Redesigning a minibinder against an RNA methyltransferase

The target is an RNA methyltransferase from Actinomycetes, or possibly one domain of it: MSRFDELASLAGHADRKQMFGYPTCVLNGNMFMGLHEDSLILRLAGVDRAEFLSRYDAALFEPMPGRPMKEYVVVPPALAGDDEVDDWVRRSLAYAEQLPPKKGKKQT

The starting binder has 63 residues: SELEREYLYYYRIFARYAERHGSPYAEKYVRYFEENRNNPARIEDIVFFMRLLLENFFGDDLQ

The site spans several target strands and loops. It offers nonpolar side chains, including Phe20, Met31, Met64 and Met69, alongside charged ones such as Lys17, Glu37 and Arg67. The binder meets it with three helices. All structures and outcomes here are computed, so the effect of each replacement is inferred from a prediction rather than measured.

What happens with p.Phe14Trp and p.Ala18Ile in the binder's first helix? Phe14 rests against target Met64, while Ala18 has no consistent partner on the target. The pair is computed to be favorable and becomes the current lead. Trp14 only grazes Met64 and Ile18 stays out of contact, but binder Tyr25 shifts toward target Met64 and Pro65, and binder Tyr29 gains a hydrogen bond to the backbone of target Pro63. The larger side chains may reseat the helices, though neither can be credited alone.

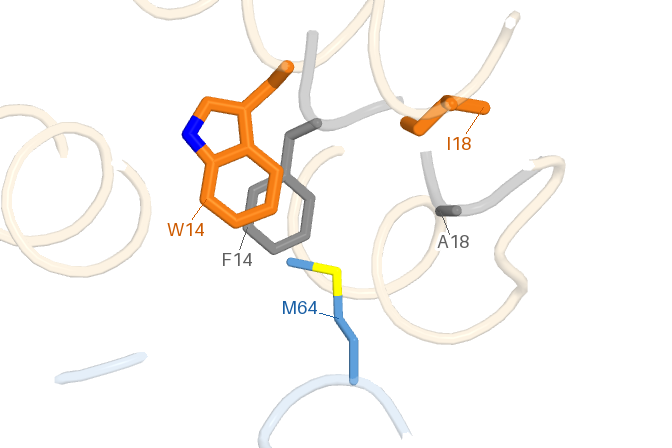
Replacements p.Phe14Trp and p.Ala18Ile with target Met64, showing old side chains in gray, new ones in orange and the target in blue. The close-ups each come from a single predicted structure, whose polar contacts are dashed; the text counts only contacts that most of the models share.

How does the binder take p.Glu2Tyr with p.Phe49Tyr? Glu2 just brushes target Lys105, whereas Phe49, on the third helix, nestles among target Lys17, Gln18, Met19, Thr24 and Met31. The variant is predicted to bind worse and is dropped. It has no reliable docked structure. A plausible cause is a hydroxyl forced into the snug space around position 49, but the trial does not separate the replacements.

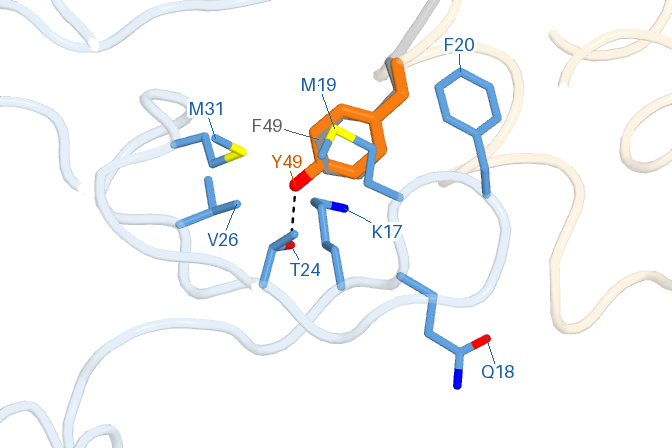
Replacement p.Phe49Tyr among target residues including Met19, Thr24 and Met31.

What about p.Tyr17Phe with p.Asn56Glu? Tyr17, on the first helix, lies against target Met64, and Asn56, on the third, against target Met69. Predicted binding is about the same, so the current lead stays. Both new side chains keep those partners, suggesting that this packing needs neither the hydroxyl nor the amide.

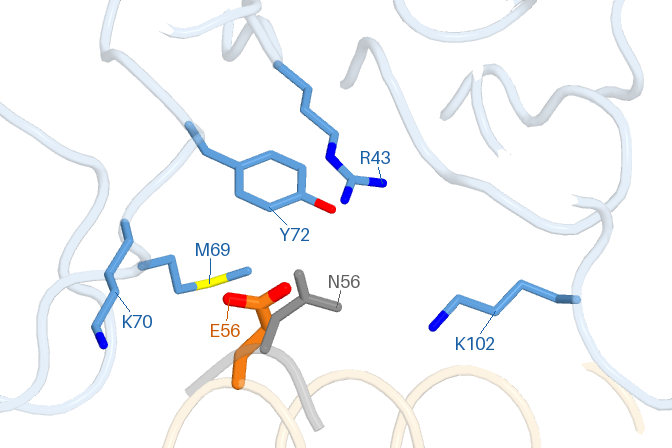
Replacement p.Asn56Glu with target Arg43, Met69, Lys70, Tyr72 and Lys102.

What does p.Leu52Tyr do alone? Leu52 sits on the third helix and touches target Met31. This design is predicted to bind more tightly and takes over as the current lead. Tyr52 keeps that contact, reaches target Asn30, and hydrogen bonds to the target's Met31 backbone and Tyr72. Tyrosine probably suits this spot because it offers a ring to the nonpolar surface and a hydroxyl to the polar groups beside it.

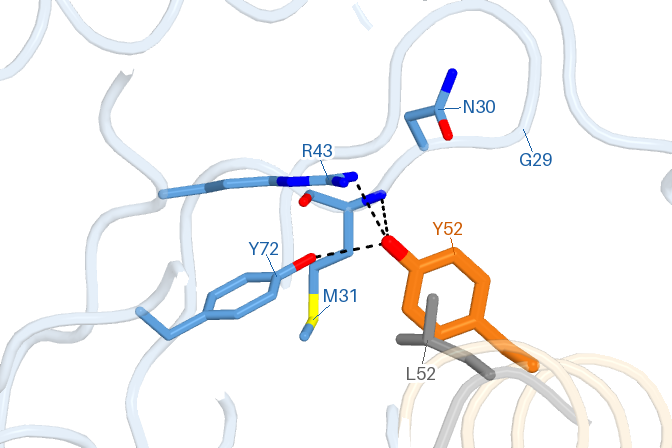
Replacement p.Leu52Tyr with target Gly29, Asn30, Met31, Arg43 and Tyr72.

What follows from combining p.Phe33Val, p.Arg42Asp and p.Tyr52Glu? Phe33, on the second helix, contacts target Phe20, Arg42 skims target Gln18, and Tyr52 makes the bonds just described. The combination is computed to be strongly unfavorable and is discarded. No dependable arrangement of the complex emerges. Removing two aromatic rings from the interface is a likely cause, although the added negative charge could contribute.

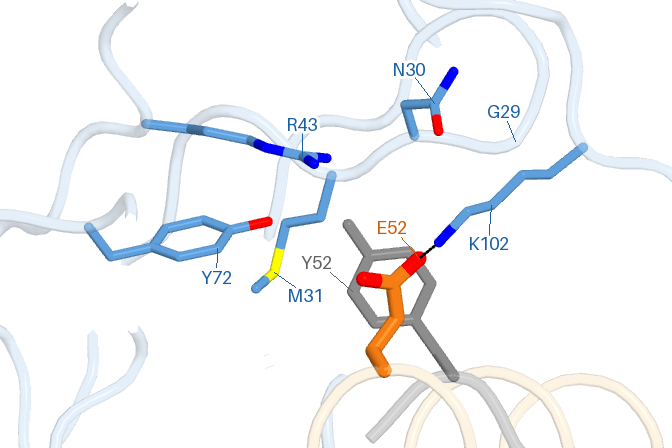
Replacement p.Tyr52Glu near target residues including Asn30, Met31 and Tyr72.

How does p.Tyr32Ile fare? Tyr32, on the second helix, covers the target loop at Phe20 and Gly21. The variant is predicted to bind more weakly and is not kept. Ile32 still reaches Phe20 but loses Gly21. A flat ring probably lies over glycine's exposed backbone better than a shorter, branched side chain can.

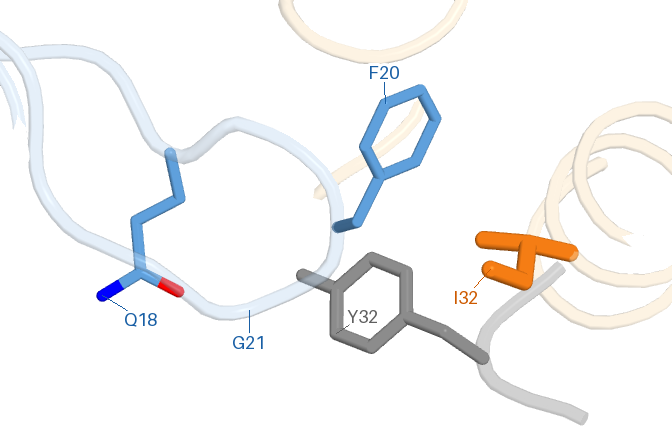
Replacement p.Tyr32Ile with target Gln18, Phe20 and Gly21.

What if the third helix receives p.Phe49His, p.Asn56Arg and p.Phe57His? In the current lead, Phe49 fills its pocket, Asn56 hydrogen bonds to target Lys102, and Phe57 leans on target Met69 and Tyr72. The design is predicted to bind far worse and is set aside. Its placement is too uncertain to read contacts from. Polar histidine may fill the pocket poorly, and arginine may be repelled by target Lys102.

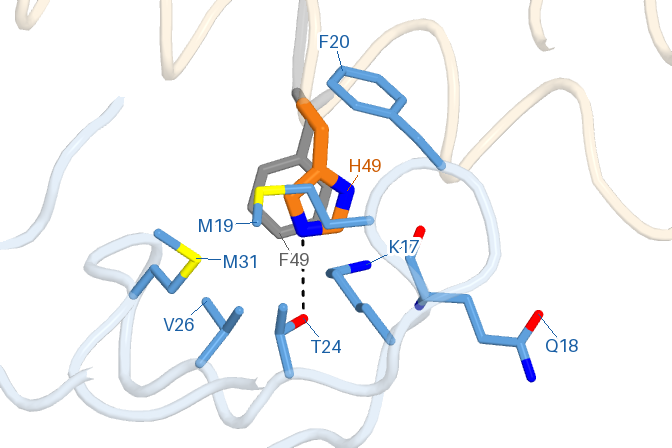
Replacement p.Phe49His among target residues including Met19, Phe20 and Met31.

What is the effect of p.Asp45His? Asp45, on the third helix, touches target Lys17 and hydrogen bonds to the backbone of target Gln18. The replacement is computed to be roughly neutral, and the current lead keeps aspartate. His45 makes both contacts too, so a negative charge seems dispensable here.

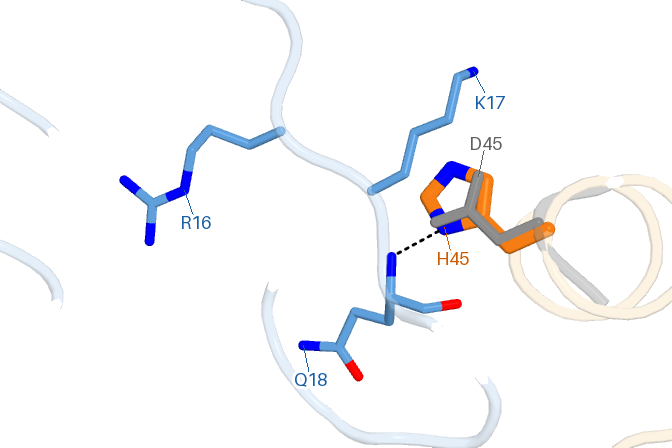
Replacement p.Asp45His with target Arg16, Lys17 and Gln18.

And p.Phe57His with p.Asp61Glu? Phe57 meets target Met69 and Tyr72, while Asp61, in the binder's tail, forms a salt bridge with target Arg67. Predicted binding hardly changes, and neither is adopted. His57 retains Met69, and binder Asp60 takes over the salt bridge as Glu61 lets go. This tolerance suggests that the earlier triple containing p.Phe57His suffered mainly at position 49 or 56.

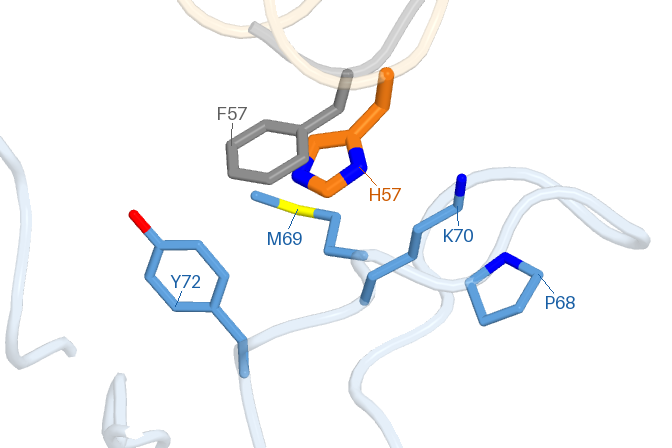
Replacement p.Phe57His with target Pro68, Met69, Lys70 and Tyr72.

Where do p.Phe49Asp and p.Asp61Arg take the design? Phe49 contacts the target from Lys17 through Phe20, plus Thr24 and Met31, and Asp61 pairs with target Arg67. The variant is predicted to bind much more weakly and is dropped. It cannot be placed reliably on the target. Burying a small, charged group in place of a ring is probably costly, and Arg61 may also repel its neighbor, target Arg67.

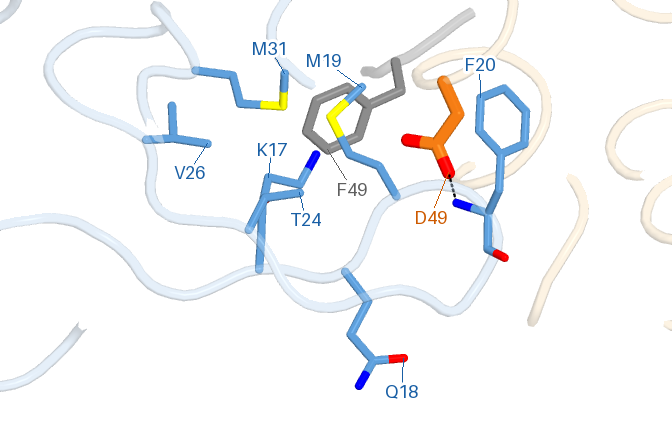
Replacement p.Phe49Asp among target residues including Lys17, Phe20 and Met31.

What comes of p.Phe48Leu? Phe48, on the third helix, lies across target Lys17, Gly29 and Gly104. This single replacement is computed to be highly unfavorable, so phenylalanine stays. There is no trustworthy structure to show leucine's contacts. Since leucine is also hydrophobic, the position seems to need the reach and flat face of a ring against the glycines and the lysine's carbon chain.

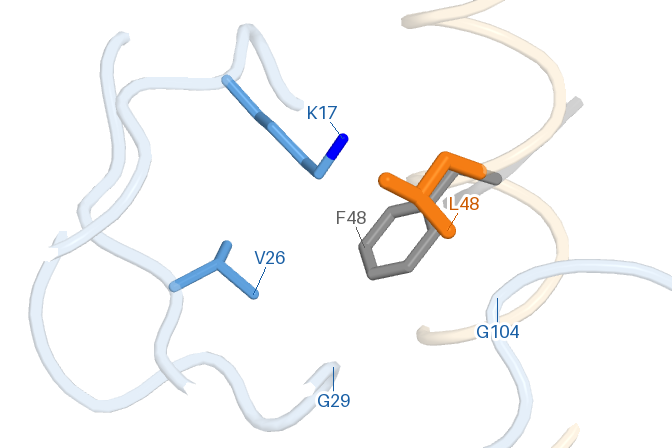
Replacement p.Phe48Leu, overlaid on the earlier design's pose, with target Lys17, Val26, Gly29 and Gly104.

How do p.Tyr17Phe and p.His21Glu work together on the first helix? Tyr17 touches target Met64 and hydrogen bonds to target Arg67, while His21 makes only glancing contact with both. The pair is predicted to bind better and becomes the current lead. Phe17 rests against both target residues, and Glu21 settles on Met64. An acid near Arg67 plausibly helps, especially as p.Tyr17Phe was earlier part of a neutral pair, but no trial isolates it.

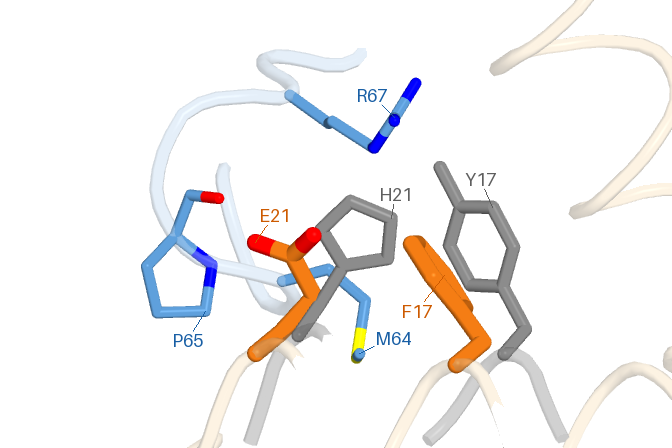
Replacements p.Tyr17Phe and p.His21Glu with target Met64, Pro65 and Arg67.

What do p.Ser1Met and p.Ser23Ile bring? Ser1 has no lasting target contact, while Ser23, in the loop after the first helix, touches target Met64 and hydrogen bonds to the backbone of target Pro63. The pair is computed to be unfavorable and is left behind. Ile23 keeps Met64 but has no hydroxyl for the bond, and binder Glu21 and Pro24 lose their packing. That may outweigh the new hydrogen bonds made by binder Tyr25 and Tyr29.

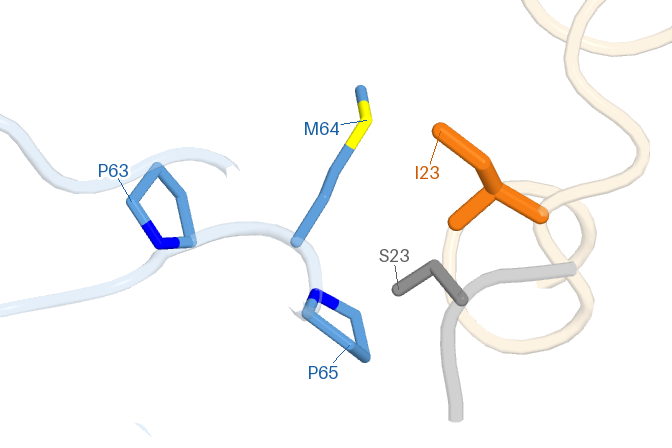
Replacement p.Ser23Ile with target Pro63, Met64 and Pro65.

How does the second helix respond to p.Tyr29Asp? Tyr29 sits against target Phe20 and hydrogen bonds to target His36. The variant is predicted to bind far worse, and the current lead stands. Asp29 still touches Phe20 but loses the bond, and binder Ser23 disengages from the target. Aspartate is probably too short to reach His36 and ill suited to a nonpolar neighbor.

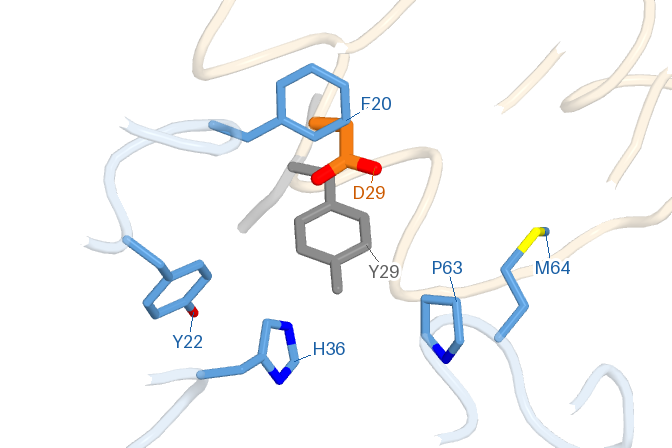
Replacement p.Tyr29Asp with target Phe20, Tyr22, His36, Pro63 and Met64.

What results from p.Glu6Arg, p.Met50Ala and p.Asn56Glu? Glu6, on the first helix, makes no regular target contact, while Met50 and Asn56, on the third, touch target Phe20 and Met69 respectively. The trio is predicted to bind more tightly and becomes the current lead. Ala50 and Glu56 keep the same partners, Arg6 gains none, and binder Asp45 loses a salt bridge to target Lys17. These contacts do not explain the gain.

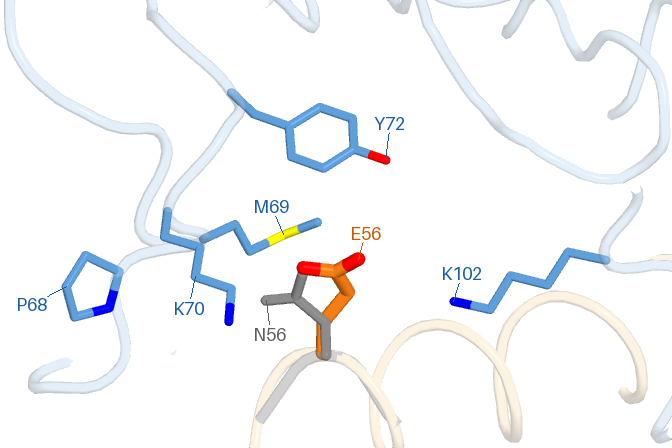
Replacement p.Asn56Glu with target Pro68, Met69, Lys70, Tyr72 and Lys102.

What about p.Glu21Tyr with p.Lys28Met? Glu21 now touches target Met64 and forms a salt bridge with target Arg67, and Lys28, on the second helix, forms another with target Glu37. The design is predicted to bind much more weakly and is rejected. Tyr21 scarcely reaches Arg67, Met28 turns to target Phe20 and Tyr22, and binder Phe17 loses its contacts. The new packing apparently cannot make up for the missing charge pairs.

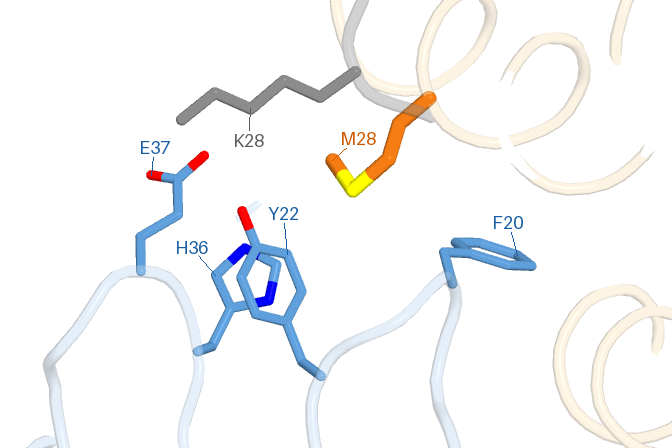
Replacement p.Lys28Met with target Phe20, Tyr22, His36 and Glu37.

The best design carries p.Glu6Arg, p.Phe14Trp, p.Tyr17Phe, p.Ala18Ile, p.His21Glu, p.Met50Ala, p.Leu52Tyr and p.Asn56Glu. It has a confidently modelled interface and is predicted to bind far better than the start: SELERRYLYYYRIWARFIEREGSPYAEKYVRYFEENRNNPARIEDIVFFARYLLEEFFGDDLQ

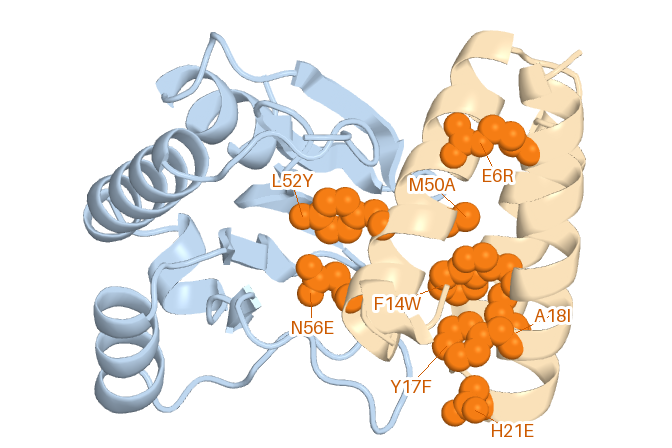
The whole final complex, with the target in pale blue, the binder in pale orange and side chains that differ from the start as orange spheres.

Against this target, the predictions favor aromatic side chains over the strands: binder Phe48, apparently Phe49, and Tyr52 with its hydrogen bonds to target Met31 and Tyr72. They also favor binder Tyr29 and Tyr32 around target Phe20. With less certainty, since those replacements came in pairs, they favor a small hydrogen bond donor at binder position 23, an acid at 21 facing target Arg67, and a base at 28 facing target Glu37. Binder positions 17, 45, 56 and 57 accept some variation. The predictions argue against trading the rings at 32 and 48 for branched side chains, putting polar or charged groups at 49, shortening 29 to an acid, and giving up the salt bridges at 21 and 28 together.